# An antibody Fv against a bacterial nucleotidyltransferase domain

The starting design is an antibody Fv whose heavy chain (HC) and light chain (LC) sit around a largely helical patch on the target, a bacterial polymerase beta nucleotidyltransferase domain-containing protein. All structures and binding outcomes here come from computation, and none has been measured.

Target sequence: MDLHPDHLAVVKDILKKRVSFAEVRAFGSRVTGKAQKHSDFDLVVVAEGPLASPLLSLLQGDFEESNLPFRVDVLDWHAISGRFQNLILKKYEVIQKAG

Starting design: VH: EVQLVESGGGLVQPGGSLRLSCAASGFTISKYMMNWVRQAPGKGLEWVGEINNKQVGYTTHYAESVKGRFTISRDDSKNSLYLQMNSLKTEDTAVYYCARDNIYETEDGTAYYYLDPWGQGTTVTVSS VL: DIVMTQTPLSLSVTPGQPASISCKSSQSVVTYLGYITFNWVLQKPGQSPQRLIYEASDRSSGVPDRFSGSGSGTDFTLKISRVEAEDVGVYYCMQGKYIATFGQGTKLEIK

The predicted pose of the binder on its target:
């Protein structure tokens, strides 16, 4: 995965605080090897059902308040289309196991 | 021969309910995402919704026009797809097709999304 | 949602003459893994839709080579080099990047 370890540590701390109960998967350019310096970091939260409001918004807000030099885009697995789910399943990395 | 056959269409009053079925033969639906698409009289094609396979958790997604009123389900043991339609409106009048979402992968991992095959359709008329 | 815009919405063609249909998408229909999700679908009179061309340019089995598809991320074209009577019907472009969406359709008729 194409990401500085210090930035990954910030991402993991934010995820543990908000969604420690869920598996989190990274996908997109930082997983496919096509990332540039400012490429988005694309994540999906995989829980047993849809995330309760406003958890996803709070999580996105925490990433916006961070000093990361790139945008973190976070999706809810249960809120994306089936084709997008199937696309993510082709190539992803687990960055947080469900706790 | 690979086939999809819809049934259960008919005439229903606004506010009524109807349940459509789609029976697959010549293949098993268990590994596939399945779709409903509709066509109002004299109009184009409109995607209605989808249901993914067991591995993904049978997740569903719906067009905004039907969300909260329509429910897609499947029974892989009966090789069948279903559409429960509640609170029907005259705008729901259409021919309803089921379609298999087929993903063809090449050796290098390239894949193509297409709806194939399509069923023959079943007609729903919502009229007072 | 990705909007698919077809032009023209109808064609009336003398047999043996070429025809061309354009489809433009509101955003790229190529996934981040490089999958081209653009297709052409034909609905002949009284029939259900059937796939004509997939991956923008690949003909389905049994489709004559007088049909050709071309295009890139947002701009796509279907060409029929010589229209025949059996080609009548409504041609839809579609994409499947996220949810499936369809163009309005182009009705092809014989003069």
């Amino acid at each position: 995965m194409d990401l500085h370890p210090d930035h990954l540590a910030v991402v993991k701390d934010i995820l543990k605080k908000r969604v420690s109960f869920a598996e989190v998967r990274a996908f997109g350019s930082r997983v496919t090897g096509k990332a540039q310096k400012h490429s988005d970091f694309d994540l999906v939260v995989v829980a047993e059902g849809p995330l309760a409001s406003p958890l996803l918004s709070l999580l996105q807000g925490d990433f916006e308040e961070s000093n990361l030099p790139f945008r973190v885009d976070v999706l809810d697995w249960h809120a994306i289309s089936g084709r997008f789910q199937n696309l993510i399943l082709k190539k992803y990395e687990v960055i947080q196991k469900a706790g | 021969e690979v086939q999809l056959v819809e049934s259960g269409g008919g005439l229903v009053q606004p506010g009524g309910s109807l349940r459509l079925s789609c029976a697959a033969s010549g293949f098993t639906i268990s590994k596939y995402m399945m779709n409903w698409v509709r066509q109002a009289p004299g109009k184009g094609l409109e995607w209605v919704g989808e249901i993914n396979n067991k591995q993904v958790g049978y997740t569903t997604h719906y067009a905004e026009s039907v969300k909260g009123r329509f429910t897609i389900s499947r029974d892989d043991s009966k090789n069948s797809l279903y559409l429960q339609m509640n609170s029907l409106k005259t705008e729901d009048t259409a021919v309803y097709y089921c379609a298999r979402d087929n993903i063809y992968e090449t050796e290098d991992g390239t894949a193509y999304y297409y709806l194939d095959p399509w069923g023959q359709g079943t007609t729903v008329t919502v009229s007072s | 949602d990705i909007v698919m815009t077809q032009t023209p919405l109808s064609l009336s063609v003398t047999p043996g003459q070429p025809a061309s249909i354009s489809c433009k998408s509101s955003q790229s229909v190529v996934t981040y893994l490089g999958y081209i999700t653009f297709n052409w679908v034909l609905q002949k009179p009284g029939q259900s839709p059937q796939r004509l061309i997939y991956e923008a340019s690949d003909r389905s089995s049994g489709v004559p080579d007088r049909f050709s598809g071309s295009g890139s991320g947002t701009d796509f074209t279907l060409k029929i080099s010589r229209v025949e009577a059996e080609d009548v019907g409504v041609y839809y472009c579609m994409q499947g990047k996220y949810i499936a969406t369809f163009g309005q359709g182009t009705k092809l008729e014989i003069k």

Numbering is sequential along each chain, not by an antibody scheme. HC Asp101 forms a salt bridge with target Arg83, against which HC Met33 and Tyr113 also rest. HC Glu50, Asn52 and Thr59 supply hydrogen bonds around target Gly82, Gln85 and Asn86. The first LC loop covers a hydrophobic surface that includes target Phe27, Phe84 and Leu87.

Each step mutates the baseline, the best design so far, and is judged against it. Only improvements carry forward.

## The third HC loop and target Arg83

Step 1. What happens if we mutate HC aspartate 101 to leucine?

Result: Predicted affinity falls sharply. Aspartate pairs with the positive charge of target Arg83, whereas the leucine variant cannot be placed on the target with confidence. Leucine has a similar branched shape but no charge, so the missing salt bridge is the likely cause.

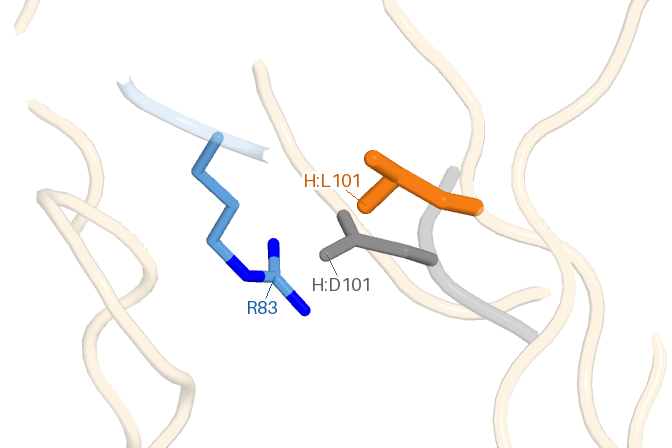
HC aspartate 101 to leucine beside target Arg83, with the old side chain gray, the new one orange and target residues blue. Each close-up shows one of several predicted models, with close polar atoms joined by dashes; the text follows the consensus of the predictions, so the two can differ.

Step 2. What about HC isoleucine 103 to leucine?

Result: The variant scores above the baseline and replaces it. Isoleucine only grazes target Asn86, while leucine settles against target Arg83. Moving the branch one carbon away from the backbone may let the same hydrophobic bulk fit better.

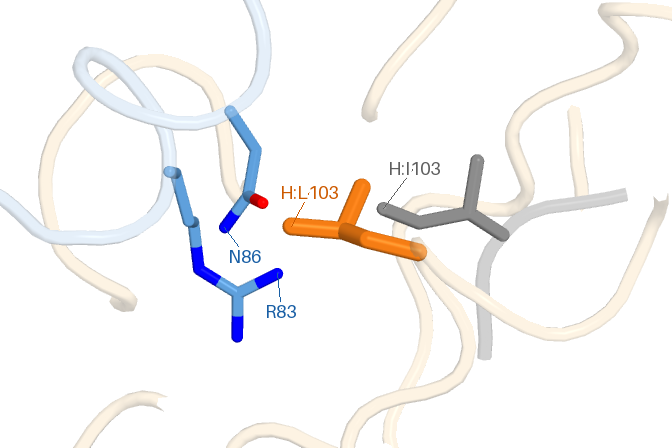
HC isoleucine 103 to leucine, with target Arg83 and Asn86.

## The first LC loop and the second HC loop

Step 3. How does the design respond to LC leucine 33 to phenylalanine?

Result: It is expected to be a much weaker binder. Leucine lies against target Leu87 and Lys90, and with phenylalanine no reliable binding arrangement emerges. The contacts do not reveal why this baseline fails to accept the ring.

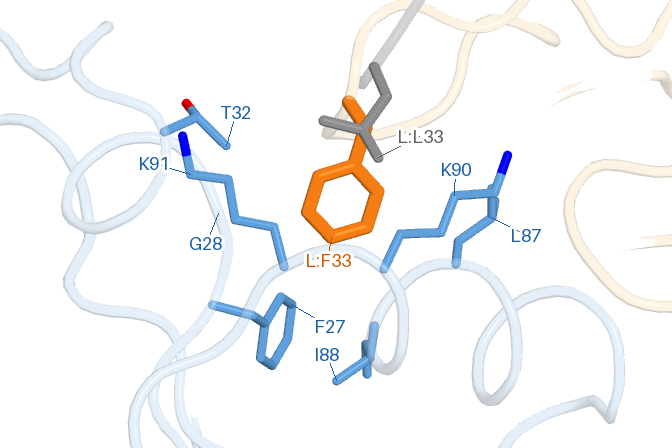
LC leucine 33 to phenylalanine, near target Phe27, Leu87, Ile88 and Lys90.

Step 4. What follows from lengthening HC asparagine 52 to glutamine?

Result: Predicted affinity holds roughly steady, and asparagine stays. In this baseline it hydrogen-bonds to target Gln85. Glutamine bonds instead to target Asn86 and the Gly82 backbone, while HC Thr59 loses its packing against target Gln85. The longer amide seems to trade one set of contacts for a comparable one.

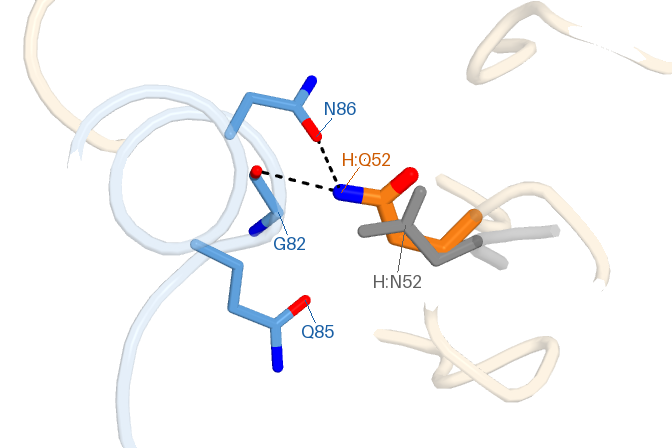
HC asparagine 52 to glutamine, with target Gly82, Gln85 and Asn86.

Step 5. And if we shorten HC valine 56 to alanine?

Result: This is predicted to boost binding, so alanine is kept. Valine leans on target Trp77 and Gln85, whereas alanine hydrogen-bonds to that tryptophan through its own backbone. HC Gln55 now meets target Leu89, and HC Asn35 and Tyr113 bond to target Arg83, although LC Tyr98 leaves target Phe84. A smaller side chain may let the loop seat more closely.

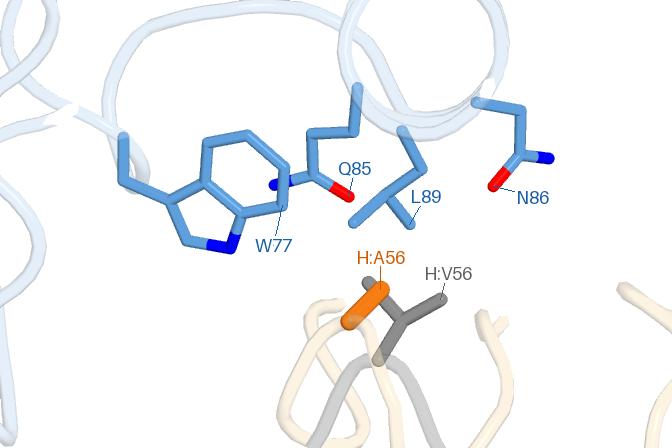
HC valine 56 to alanine, with target Trp77, Gln85, Asn86 and Leu89.

Step 6. What comes of combining HC asparagine 52 to phenylalanine, HC tyrosine 113 to arginine and LC tyrosine 32 to asparagine?

Result: The combination scores far below the baseline and has no dependable placement. In the baseline, HC Asn52 bonds to target Gly82, Gln85 and Asn86, HC Tyr113 engages target Arg83, and LC Tyr32 covers target Phe27, Gly28, Phe84 and Leu87. Lost hydrogen bonds, repulsion between arginines and lost aromatic packing could each contribute.

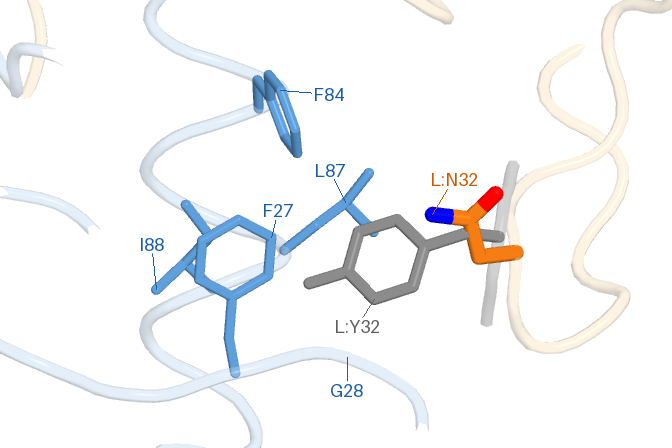
LC tyrosine 32 to asparagine, with the variant laid onto the earlier pose near target Phe27, Phe84 and Leu87.

Step 7. What does HC asparagine 52 to valine do alone?

Result: It is predicted to diminish binding greatly, and the complex becomes uncertain. Valine's side chain cannot reproduce the hydrogen bonds to target Gly82, Gln85 and Asn86. Since glutamine is tolerated, this position appears to need a polar group more than an exact length.

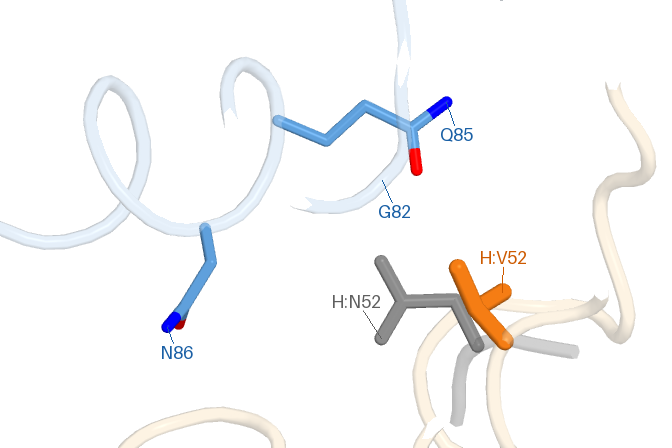
HC asparagine 52 to valine, with target Gly82, Gln85 and Asn86.

## Around the edge of the site

Step 8. What is the effect of HC glutamate 107 to aspartate?

Result: The variant scores about level with the baseline and is set aside. Neither acid makes lasting contact with the target and the charge is unchanged, which probably explains the tie.

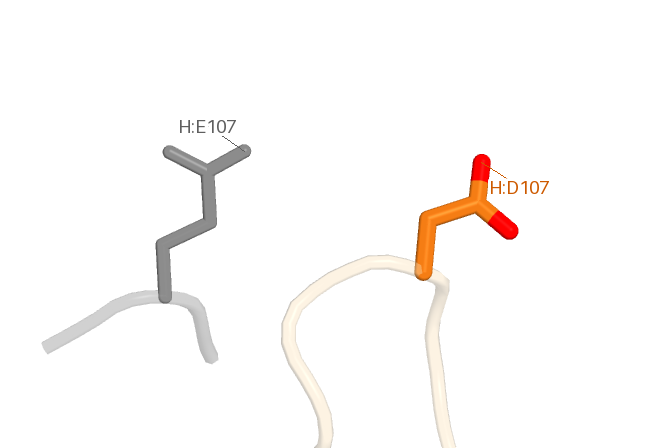
HC glutamate 107 to aspartate, with the old binder laid onto the new pose and no target residue close enough to draw.

Step 9. How about HC alanine 56 to glutamine?

Result: Predicted affinity falls, so alanine remains. Glutamine reaches target Leu89, but the backbone bond to target Trp77 disappears. HC Gln55 loses its own contact with target Leu89, and HC Asn52 lets go of target Gly82 and Gln85. Alanine has now outscored both valine and glutamine, suggesting that bulk here disturbs the loop's hydrogen bonding.

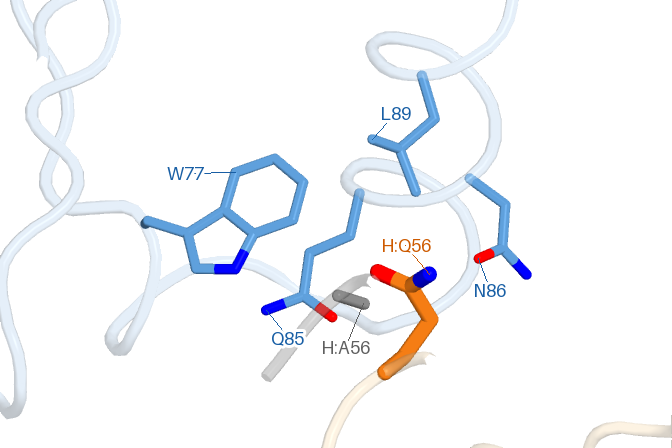
HC alanine 56 to glutamine, with target Trp77, Gln85, Asn86 and Leu89.

## Both chains around target Arg83 and Leu87

Step 10. What if the LC takes leucine 33 to glycine, tyrosine 35 to lysine and glycine 96 to lysine together?

Result: A far weaker binder is expected, with no trustworthy fit to the target. LC Leu33 and Tyr35 normally cover target Leu87, and LC Gly96 just brushes target Arg83. Stripping hydrophobic cover and placing a positive charge near arginine are both plausible causes, which this step cannot separate.

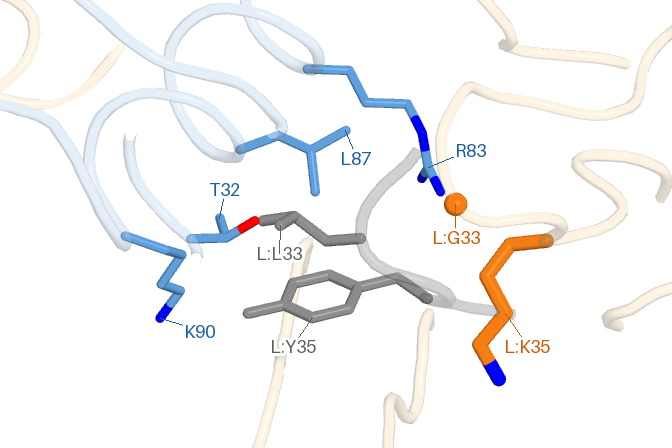
LC leucine 33 to glycine and tyrosine 35 to lysine, near target Arg83, Leu87 and Lys90.

Step 11. Where do HC methionine 33 to leucine and HC glutamine 55 to glutamate take us?

Result: Predicted affinity rises, and both mutations enter the baseline. Each position keeps its partners, target Gly82 and Arg83 for HC Leu33 and target Leu89 for HC Glu55. HC Asp101 gains packing against target Arg83, while HC Asn35 and Tyr113 lose their hydrogen bonds to it and HC His61 loses packing against target Ile80. These mixed changes do not clearly explain the gain, and neither mutation can claim it alone.

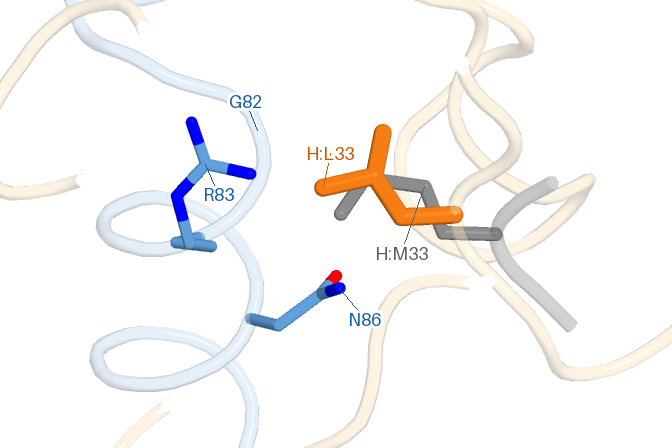
HC methionine 33 to leucine, with target Gly82, Arg83 and Asn86.

Step 12. What about HC aspartate 101 to lysine with LC glycine 96 to glutamine?

Result: The pair scores far below the baseline, leaving the binding geometry unresolved. Lysine puts a like charge where target Arg83 has its salt-bridge partner, and glutamine adds bulk where the LC Gly96 backbone now bonds to the same arginine. Losing the acid fits step 1, though either mutation could do harm.

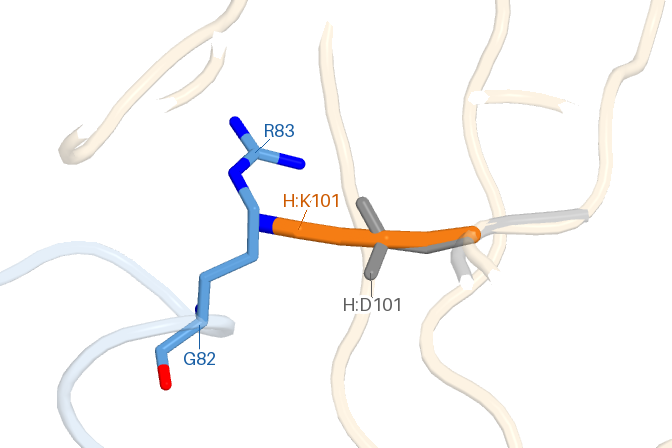
HC aspartate 101 to lysine, with the variant laid onto the earlier pose beside target Gly82 and Arg83.

Step 13. How does LC leucine 33 to phenylalanine fare on the present baseline?

Result: Predicted affinity is about unchanged, so leucine stays. Where leucine touches only target Leu87, the ring also reaches target Phe27, Phe84 and Ile88. LC Tyr32 gains a hydrogen bond to target Asp42, as does the LC Tyr98 backbone to target Arg83, yet the added contacts bring no clear benefit. The contrast with step 3 suggests that the intervening HC mutations alter what the LC tolerates.

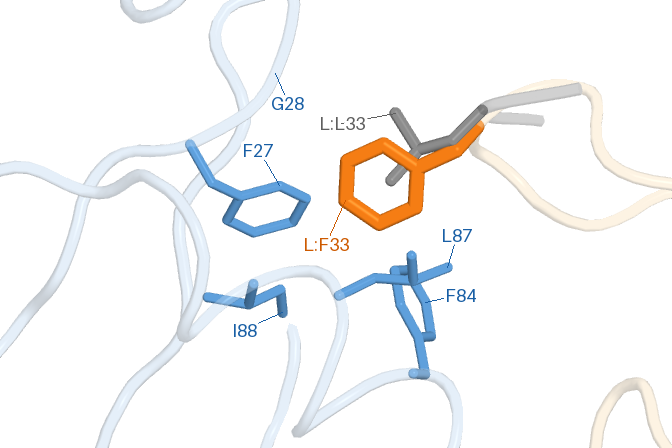
LC leucine 33 to phenylalanine, near target Phe27, Phe84, Leu87 and Ile88.

Step 14. What happens when LC leucine 33 to phenylalanine comes with LC threonine 37 to aspartate and LC alanine 100 to isoleucine?

Result: This design is expected to be a stronger binder, and all three mutations carry forward. LC Phe33 again spans target Phe27, Phe84, Leu87 and Ile88. LC Asp37 forms a salt bridge with target Arg83 where threonine has no stable contact, and LC Ile100 presses against that arginine, which alanine hardly reaches. LC Tyr32 also engages target Asp42, and HC Leu103 meets target Asn86.

Because phenylalanine alone is neutral on this baseline, the gain probably involves enclosing the arginine with charge and packing. The separate roles of aspartate and isoleucine, and any cooperation with the ring, remain untested.

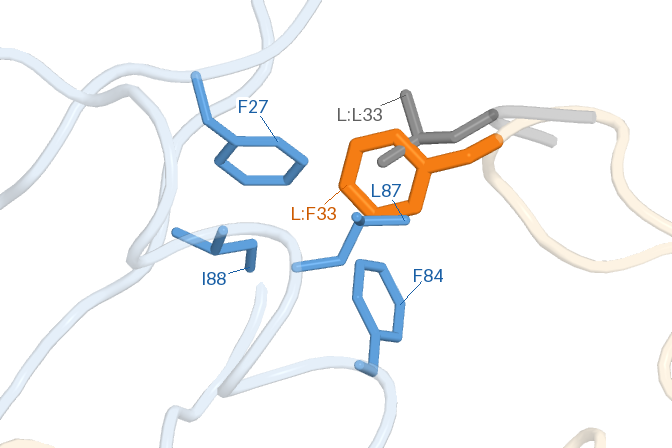
LC leucine 33 to phenylalanine, with target Phe27, Phe84, Leu87 and Ile88.

## Outer loop positions and interface tyrosines

Step 15. What does LC alanine 56 to valine do?

Result: It scores about even with the baseline and is not adopted. Neither side chain holds a contact with the target. LC Tyr32 picks up packing against target Leu75, apparently to little effect.

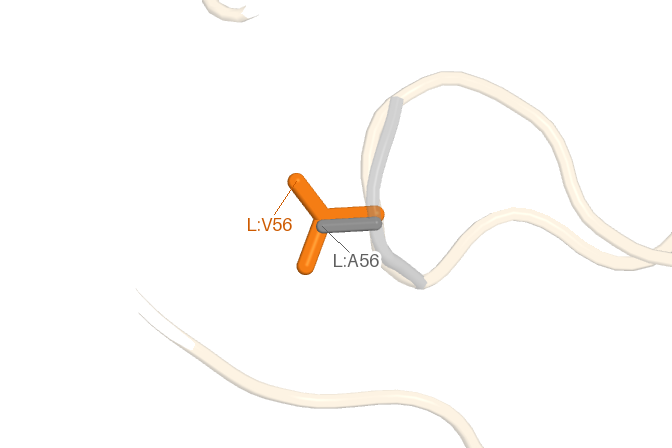
LC alanine 56 to valine, with no target residue near enough to draw.

Step 16. What if we mutate HC tyrosine 113 to glutamine?

Result: The variant is expected to bind about as well, so tyrosine remains. The ring lies against target Arg83. Glutamine preserves that contact, bonds to the arginine's backbone and touches target Leu87, which may make up for the lost aromatic surface.

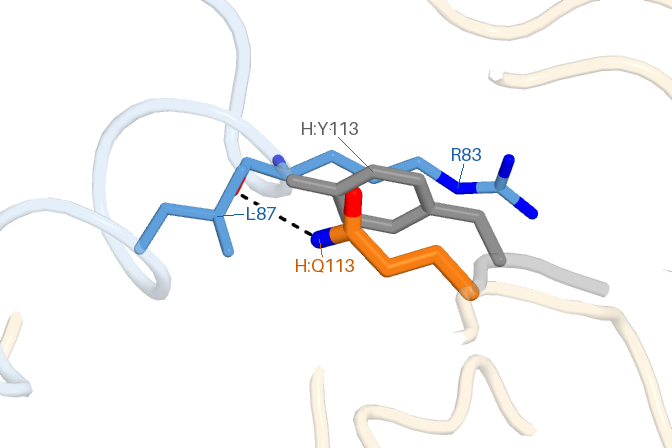
HC tyrosine 113 to glutamine, with target Arg83 and Leu87.

Step 17. How does the design take HC lysine 31 to aspartate?

Result: Predicted affinity hardly moves, and the baseline stands. The charge reverses, but neither residue engages the target steadily, so there is probably little to gain or lose.

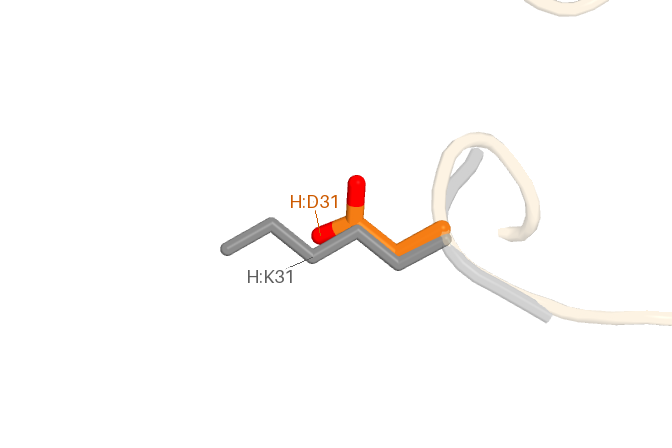
HC lysine 31 to aspartate, with no target residue within drawing range.

Step 18. What follows from LC tyrosine 32 to arginine?

Result: The mutation is predicted to leave binding much the same and is not kept. Tyrosine rests against target Phe27, Asp42 and Phe84 and hydrogen-bonds to target Asp42 and Asp73. Arginine retains the contact with target Phe84 and forms a salt bridge with target Asp42, seemingly an even exchange.

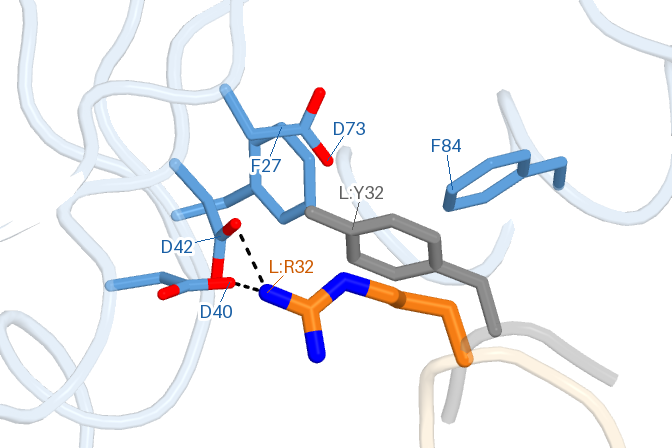
LC tyrosine 32 to arginine, near target Phe27, Asp42, Asp73 and Phe84.

## The whole interface

The best design is the one from step 14, which scores far above the start and has a confidently predicted interface. It carries HC Leu33, Glu55, Ala56 and Leu103, together with LC Phe33, Asp37 and Ile100.

Final design: VH: EVQLVESGGGLVQPGGSLRLSCAASGFTISKYLMNWVRQAPGKGLEWVGEINNKEAGYTTHYAESVKGRFTISRDDSKNSLYLQMNSLKTEDTAVYYCARDNLYETEDGTAYYYLDPWGQGTTVTVSS VL: DIVMTQTPLSLSVTPGQPASISCKSSQSVVTYFGYIDFNWVLQKPGQSPQRLIYEASDRSSGVPDRFSGSGSGTDFTLKISRVEAEDVGVYYCMQGKYIITFGQGTKLEIK

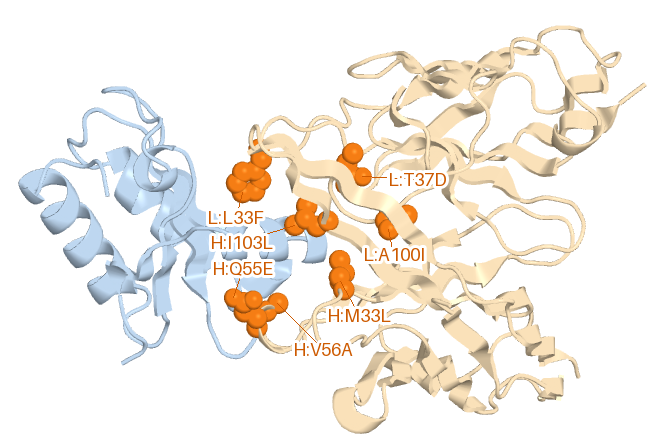
The whole final complex, with the target pale blue, the binder pale orange and side chains that differ from the start as orange spheres.

So what does this target want from a binder? The predictions favor surrounding target Arg83 with acids at HC 101 and LC 37 and nonpolar packing from HC Leu33 and LC Ile100. Of these, only HC Asp101 is tested alone. Nearby, HC 103 prefers leucine to isoleucine, and HC 113 accepts tyrosine or glutamine.

Along target Trp77, Gly82, Gln85 and Asn86, they favor an amide at HC 52 and a small residue at HC 56. Over target Phe27, Phe84 and Leu87, they favor hydrophobic cover from LC 33 and 35, although phenylalanine at LC 33 depends on the rest of the design. LC 32 can be tyrosine or arginine, both of which reach target Asp42.

The predictions argue against removing the acid at HC 101, making HC 52 hydrophobic or enlarging HC 56. With less certainty, since the evidence comes from combined mutations, they also disfavor positive charge near target Arg83 and uncovering target Leu87.